A surface that mixes greasy side chains with charges of both signs poses a chemical problem: a binder must cover the nonpolar parts without stranding polar groups that lose their water. The site here, mostly loops on a DUF6916 domain-containing protein from Sphingomonas, was such a surface. Every structure and binding verdict below came from computation, not experiment.

The target sequence: MTDTQPLPRQIKIEEFLPLVDKTFEVHCDPRNVHLTLIKAIPGRQRAFDDRPPFTLIFHSTPDILLVDGLYVMKSAGFGPDSIFIAPTVAAPGAAPGYYYQAVFN

The starting nanobody, numbered sequentially rather than by an antibody scheme: QVQLQESGGGLVQAGGSLRLSCAAAGRISSVNVFGWFRQAPGKEREFVGTMSWSSGRAYYADSVKGRFIISRDNAKNTVYLQMNSLKPEDTAVYYCAALKGNLVLLNEYDYWGQGTQVTVSS

Each trial altered the best design so far, called the baseline. Swapped residues always belonged to the binder, and the residues they contacted to the target.

Trial 1 swapped tyrosine 59 to leucine in CDR2 and valine 104 to threonine in CDR3. Tyr59 had touched Leu65 and Pro87 and hydrogen-bonded to Asp68; Val104 had paired backbones with Leu65. Predicted affinity fell below the baseline. No reliable pose emerged, perhaps because one swap removed a hydrogen bond while the other put a hydroxyl beside a greasy residue.

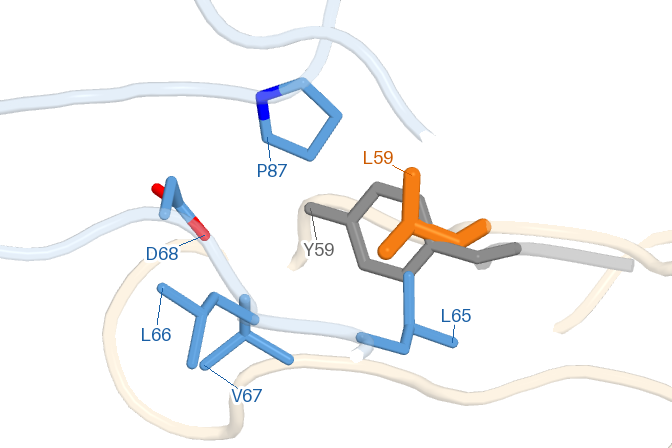
Tyrosine 59 to leucine near Leu65, Asp68 and Pro87, with the old side chain gray, the new one orange and target residues blue. Each close-up shows one of several predicted models, with close polar atoms joined by dashes; the description keeps to bonds found in a majority of the models.

Trial 2 swapped glycine 101 to arginine and glutamate 108 to arginine, both in CDR3. Gly101 had grazed Asp29, and Glu108 had formed a salt bridge with Arg31. The prediction was an impairment. The pose became uncertain, plausibly because a positive charge now faced the target's arginine.

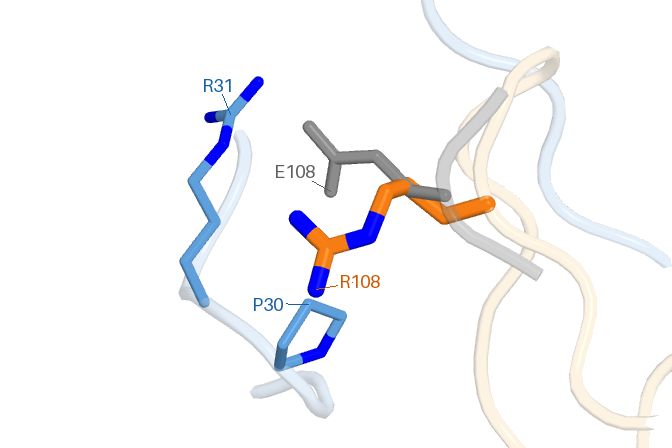
Glutamate 108 to arginine near the target's Pro30 and Arg31.

Trial 3 swapped serine 55 to asparagine in CDR2 and glycine 101 to histidine. Ser55 had hydrogen-bonded to Asp68, while Gly101 lay beside Asp29. The computed consequence was a loss in binding. Without a dependable pose, crowding at either position was only a guess.

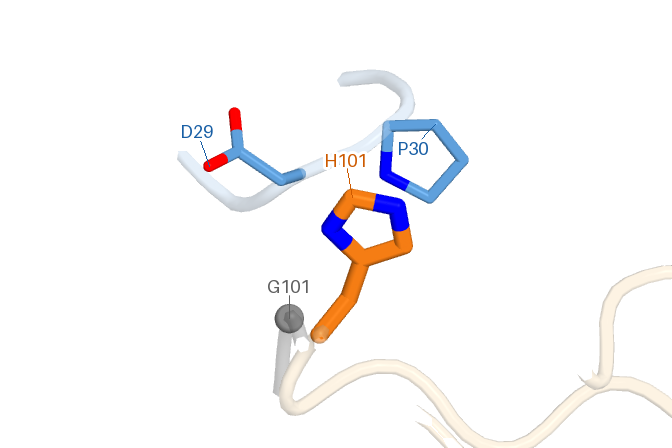
Glycine 101 to histidine near the target's Asp29 and Pro30.

Trial 4 swapped serine 55 to threonine and asparagine 102 to aspartate in CDR3. Ser55 had bonded to Asp68; Asn102 had touched Tyr71 and bonded to Asp29's backbone. The modelled complex strengthened, and this became the baseline. Thr55 kept its bond and added nonpolar contact with Asp68, which also gained a bond from the binder's Ser52. Asp102 kept the old contacts, reached Cys28 and paired backbones with Asp29 and Val67. Both loops probably sat more snugly, though neither swap was tested alone.

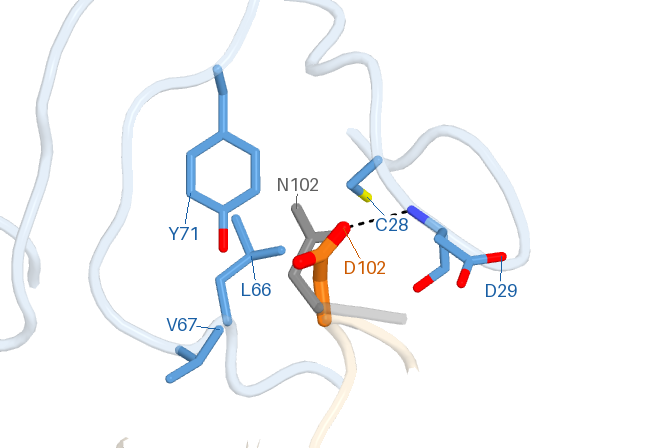
Asparagine 102 to aspartate among the target's Cys28, Asp29, Val67 and Tyr71.

Trial 5 swapped arginine 57 to tyrosine in CDR2 and leucine 103 to isoleucine in CDR3. Arg57 had rested against Asp68 and Ala86, and Leu103 among Cys28, Pro30, Arg31, Val33 and Leu66. The variant likely ranked below the baseline as a binder. Tyr57 only brushed Pro87, and Ile103 lost Leu66, suggesting that a chain branching nearer the backbone fitted this hollow less well.

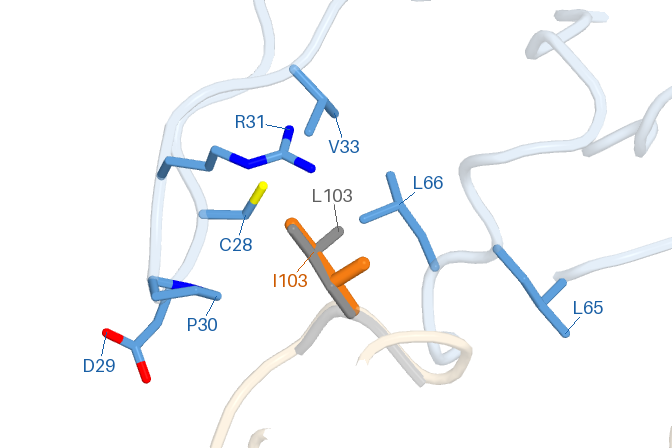
Leucine 103 to isoleucine among the target's Cys28, Pro30, Val33 and Leu66.

Trial 6 swapped arginine 57 to tyrosine and leucine 105 to valine in CDR3. Arg57 had met Asp68 and Ala86; Leu105 had lain against Leu65 and Tyr98. This design was predicted to bind far more loosely. It found no convincing pose; valine may have been too short to reach leucine's partners.

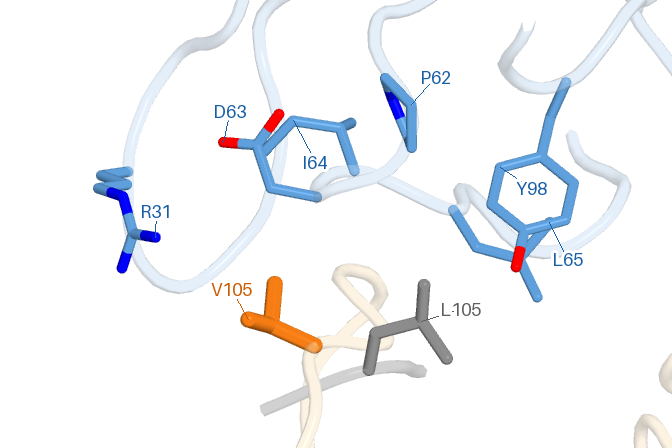
Leucine 105 to valine near the target's Leu65 and Tyr98.

Trial 7 swapped arginine 57 to asparagine and leucine 103 to tyrosine. Arg57 had touched Asp68 and Ala86, while Leu103 had filled the hollow by Pro30 and Leu66. Predicted affinity dropped sharply. No pose could be trusted, and the ring may have been too bulky for that hollow.

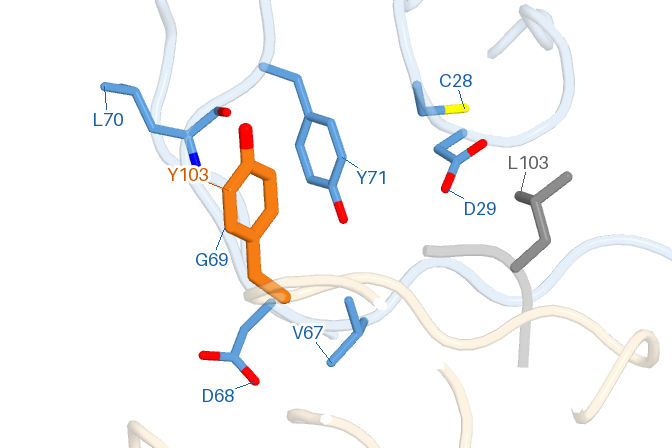
Leucine 103 to tyrosine, laid onto the earlier design's pose, near the target's Cys28, Val67 and Tyr71.

Trial 8 swapped serine 52 to methionine in CDR2 and tyrosine 59 to arginine. Both old residues had hydrogen-bonded to Asp68, and Tyr59 had also touched Pro87. A large impairment was predicted. The binder's placement was unresolved, possibly reflecting the loss of both hydroxyls and the ring.

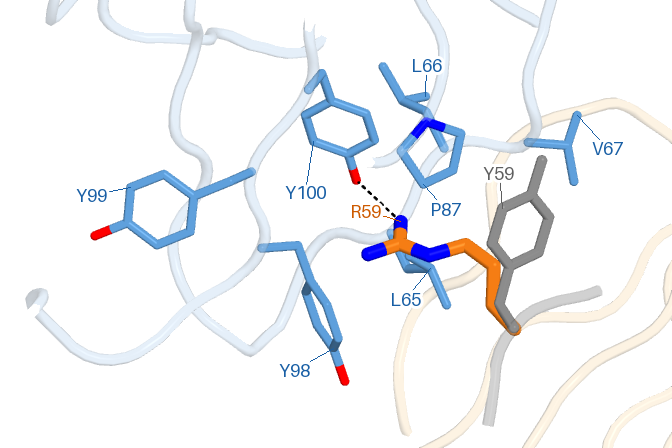
Tyrosine 59 to arginine near the target's Leu65, Pro87 and Tyr98.

Trial 9 swapped threonine 55 to lysine and leucine 105 to tyrosine. Thr55 had bonded to Asp68, and Leu105 had contacted Leu65 and Tyr98. The computed result was a heavy loss in binding. No credible pose remained; either larger side chain might have overfilled its space.

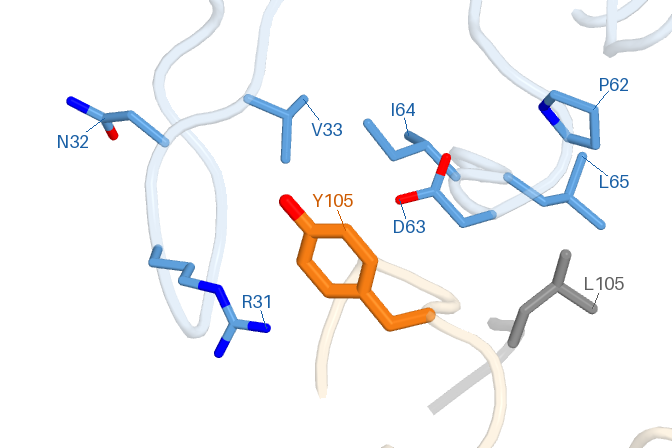
Leucine 105 to tyrosine near the target's Asp63, Ile64 and Leu65.

Trial 10 swapped arginine 57 to glutamine, at the contact with Asp68 and Ala86, and leucine 105 to valine, at the contact with Leu65 and Tyr98. The modelled complex weakened greatly, and its pose was unreliable. Sharing valine with trial 6 cast suspicion on that swap, although Arg57 changed both times too.

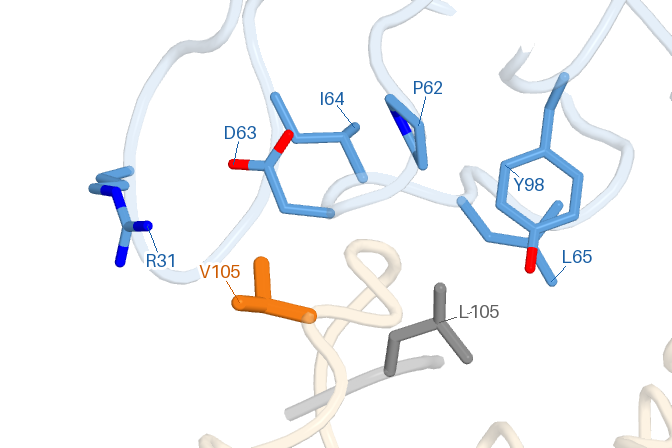
Leucine 105 to valine beside the target's Ile64, Leu65 and Tyr98.

Trial 11 swapped arginine 57 to leucine and glycine 101 to arginine. Arg57 had leaned on Asp68 and Ala86, while Gly101 had skimmed Asp29. The variant likely bound far less well than the baseline. Its pose was doubtful, as with every replacement of Gly101, hinting that the loop needed glycine's small size or flexibility.

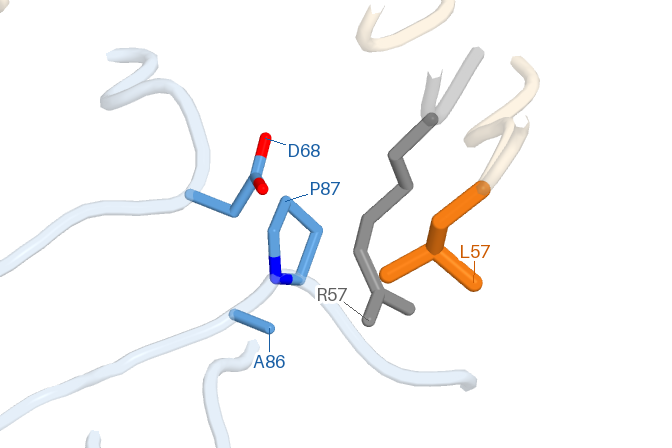
Arginine 57 to leucine near the target's Asp68, Ala86 and Pro87.

Trial 12 swapped tyrosine 59 to asparagine and valine 104 to isoleucine. Tyr59 had engaged Asp68 and Pro87; Val104 had paired backbones with Leu65 and touched Val67. Much looser binding was predicted. No firm pose formed, perhaps because the ring was gone or isoleucine crowded the backbone pairing.

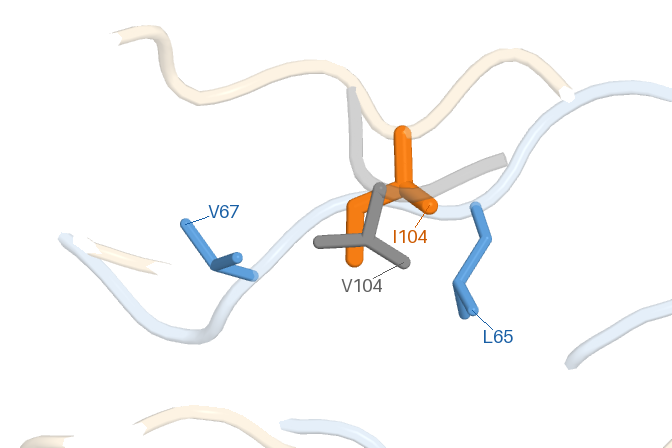
Valine 104 to isoleucine near the target's Leu65 and Val67.

Trial 13 swapped serine 52 to lysine and valine 104 to alanine. Ser52 had bonded to Asp68, and Val104 had contacted Leu65 and Val67. Predicted affinity rose greatly, making this the baseline. Lys52 bonded to Asp68's backbone, while Ala104 kept the Leu65 pairing but released Val67. The binder's Phe47, Asp102 and Leu105 gained contacts with Leu65, Asp29 and Asp63, respectively; its Thr55 lost Asp68, and its Leu103 lost Cys28. Alanine may have let the interface resettle, or lysine may have suited the acidic neighborhood.

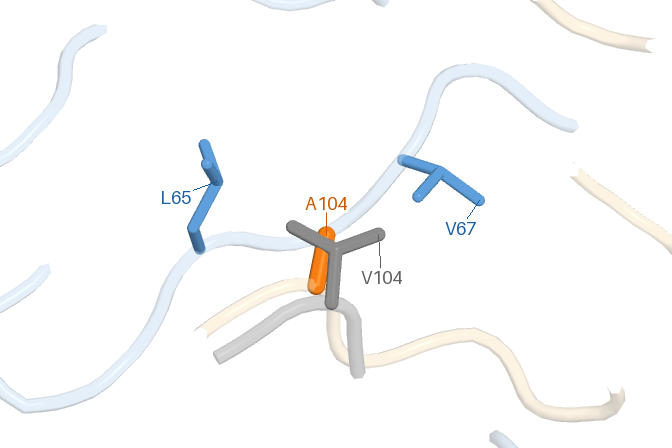
Valine 104 to alanine near the target's Leu65 and Val67.

Trial 14 swapped tyrosine 59 to leucine and glutamate 108 to lysine. Tyr59 had covered Leu65 and Pro87, and Glu108 had paired with Arg31. The prediction was a severe impairment. Leu59 kept both contacts and the binder's Leu103 regained Cys28, but Lys108 put a positive charge near Arg31. Repulsion in place of a salt bridge seemed the likelier cause, consistent with trial 2.

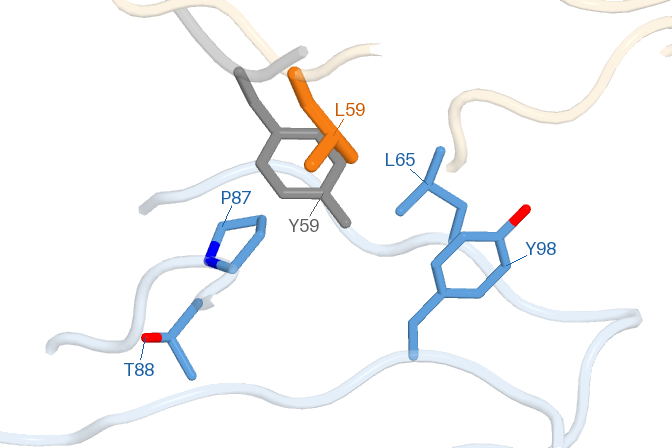
Tyrosine 59 to leucine near the target's Leu65, Pro87, Thr88 and Tyr98.

Trial 15 swapped arginine 57 to tyrosine and leucine 99 to asparagine in CDR3. Arg57 by then only skimmed Asp68 and Phe84, and Leu99 grazed Val67. The computed consequence was a large gain in binding, and this became the baseline. Tyr57 lay across Asp68, Ala86 and Pro87 and bonded to Pro87's backbone. The binder's Thr55 recovered Asp68 and its Tyr59 reached Thr88, though its Asp102 lost some contact with Asp29. Asn99 made no lasting contact, leaving its role unexplained. Tyr57 had also appeared in trials 5 and 6, so any benefit apparently depended on the accompanying residues.

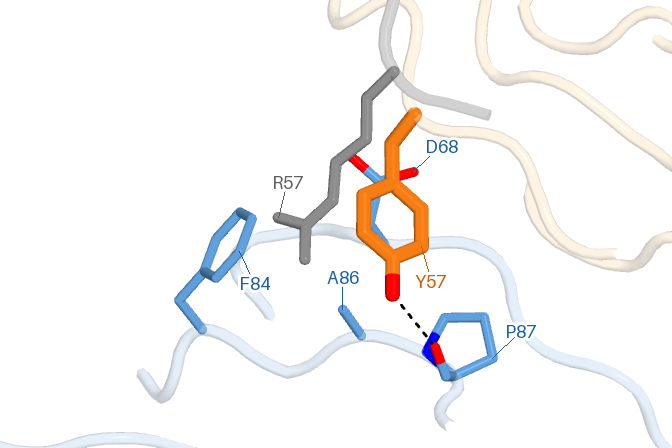
Arginine 57 to tyrosine near the target's Asp68, Phe84, Ala86 and Pro87.

Trial 16 swapped tyrosine 59 to glycine and aspartate 102 to serine. Tyr59 had spanned Leu65, Pro87, Thr88 and Tyr98; Asp102 had touched Cys28 and Tyr71 and bonded to the backbones of Asp29 and Val67. The modelled complex weakened drastically. No trustworthy pose survived, probably because both swaps trimmed well-connected side chains.

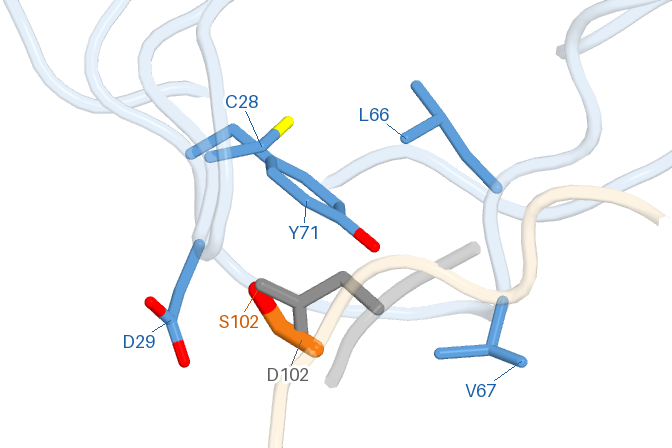
Aspartate 102 to serine among the target's Cys28, Asp29, Val67 and Tyr71.

The best design came from trial 15, carrying Lys52, Thr55, Tyr57, Asn99, Asp102 and Ala104. It was predicted to bind far better than the start, with a confidently modelled interface.

Its sequence: QVQLQESGGGLVQAGGSLRLSCAAAGRISSVNVFGWFRQAPGKEREFVGTMKWSTGYAYYADSVKGRFIISRDNAKNTVYLQMNSLKPEDTAVYYCAANKGDLALLNEYDYWGQGTQVTVSS

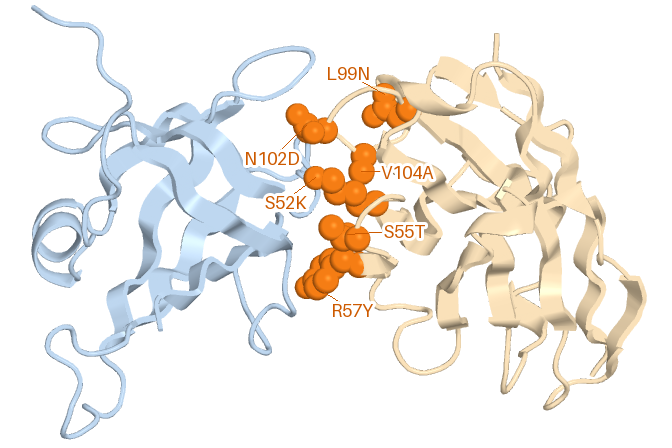
The final complex, with the target pale blue, the binder pale orange and side chains that differ from the start as orange spheres.

Although paired swaps blurred individual credit, the predictions favored a binder gripping the target's loop from Asp63 to Asp68. In CDR3, that meant leucines at 103 and 105 for the nonpolar patches, a small alanine at 104 pairing backbones with the target's Leu65, aspartate at 102 against the backbone of its Asp29, and glutamate at 108 facing its Arg31. In CDR2, it meant lysine at 52 and threonine at 55 bonding to the target's Asp68, with tyrosines at 57 and 59 covering its Pro87. The predictions disfavored designs that put positive charge at binder position 108, enlarged Gly101, reshaped Leu103 or Leu105, or removed the ring of Tyr59.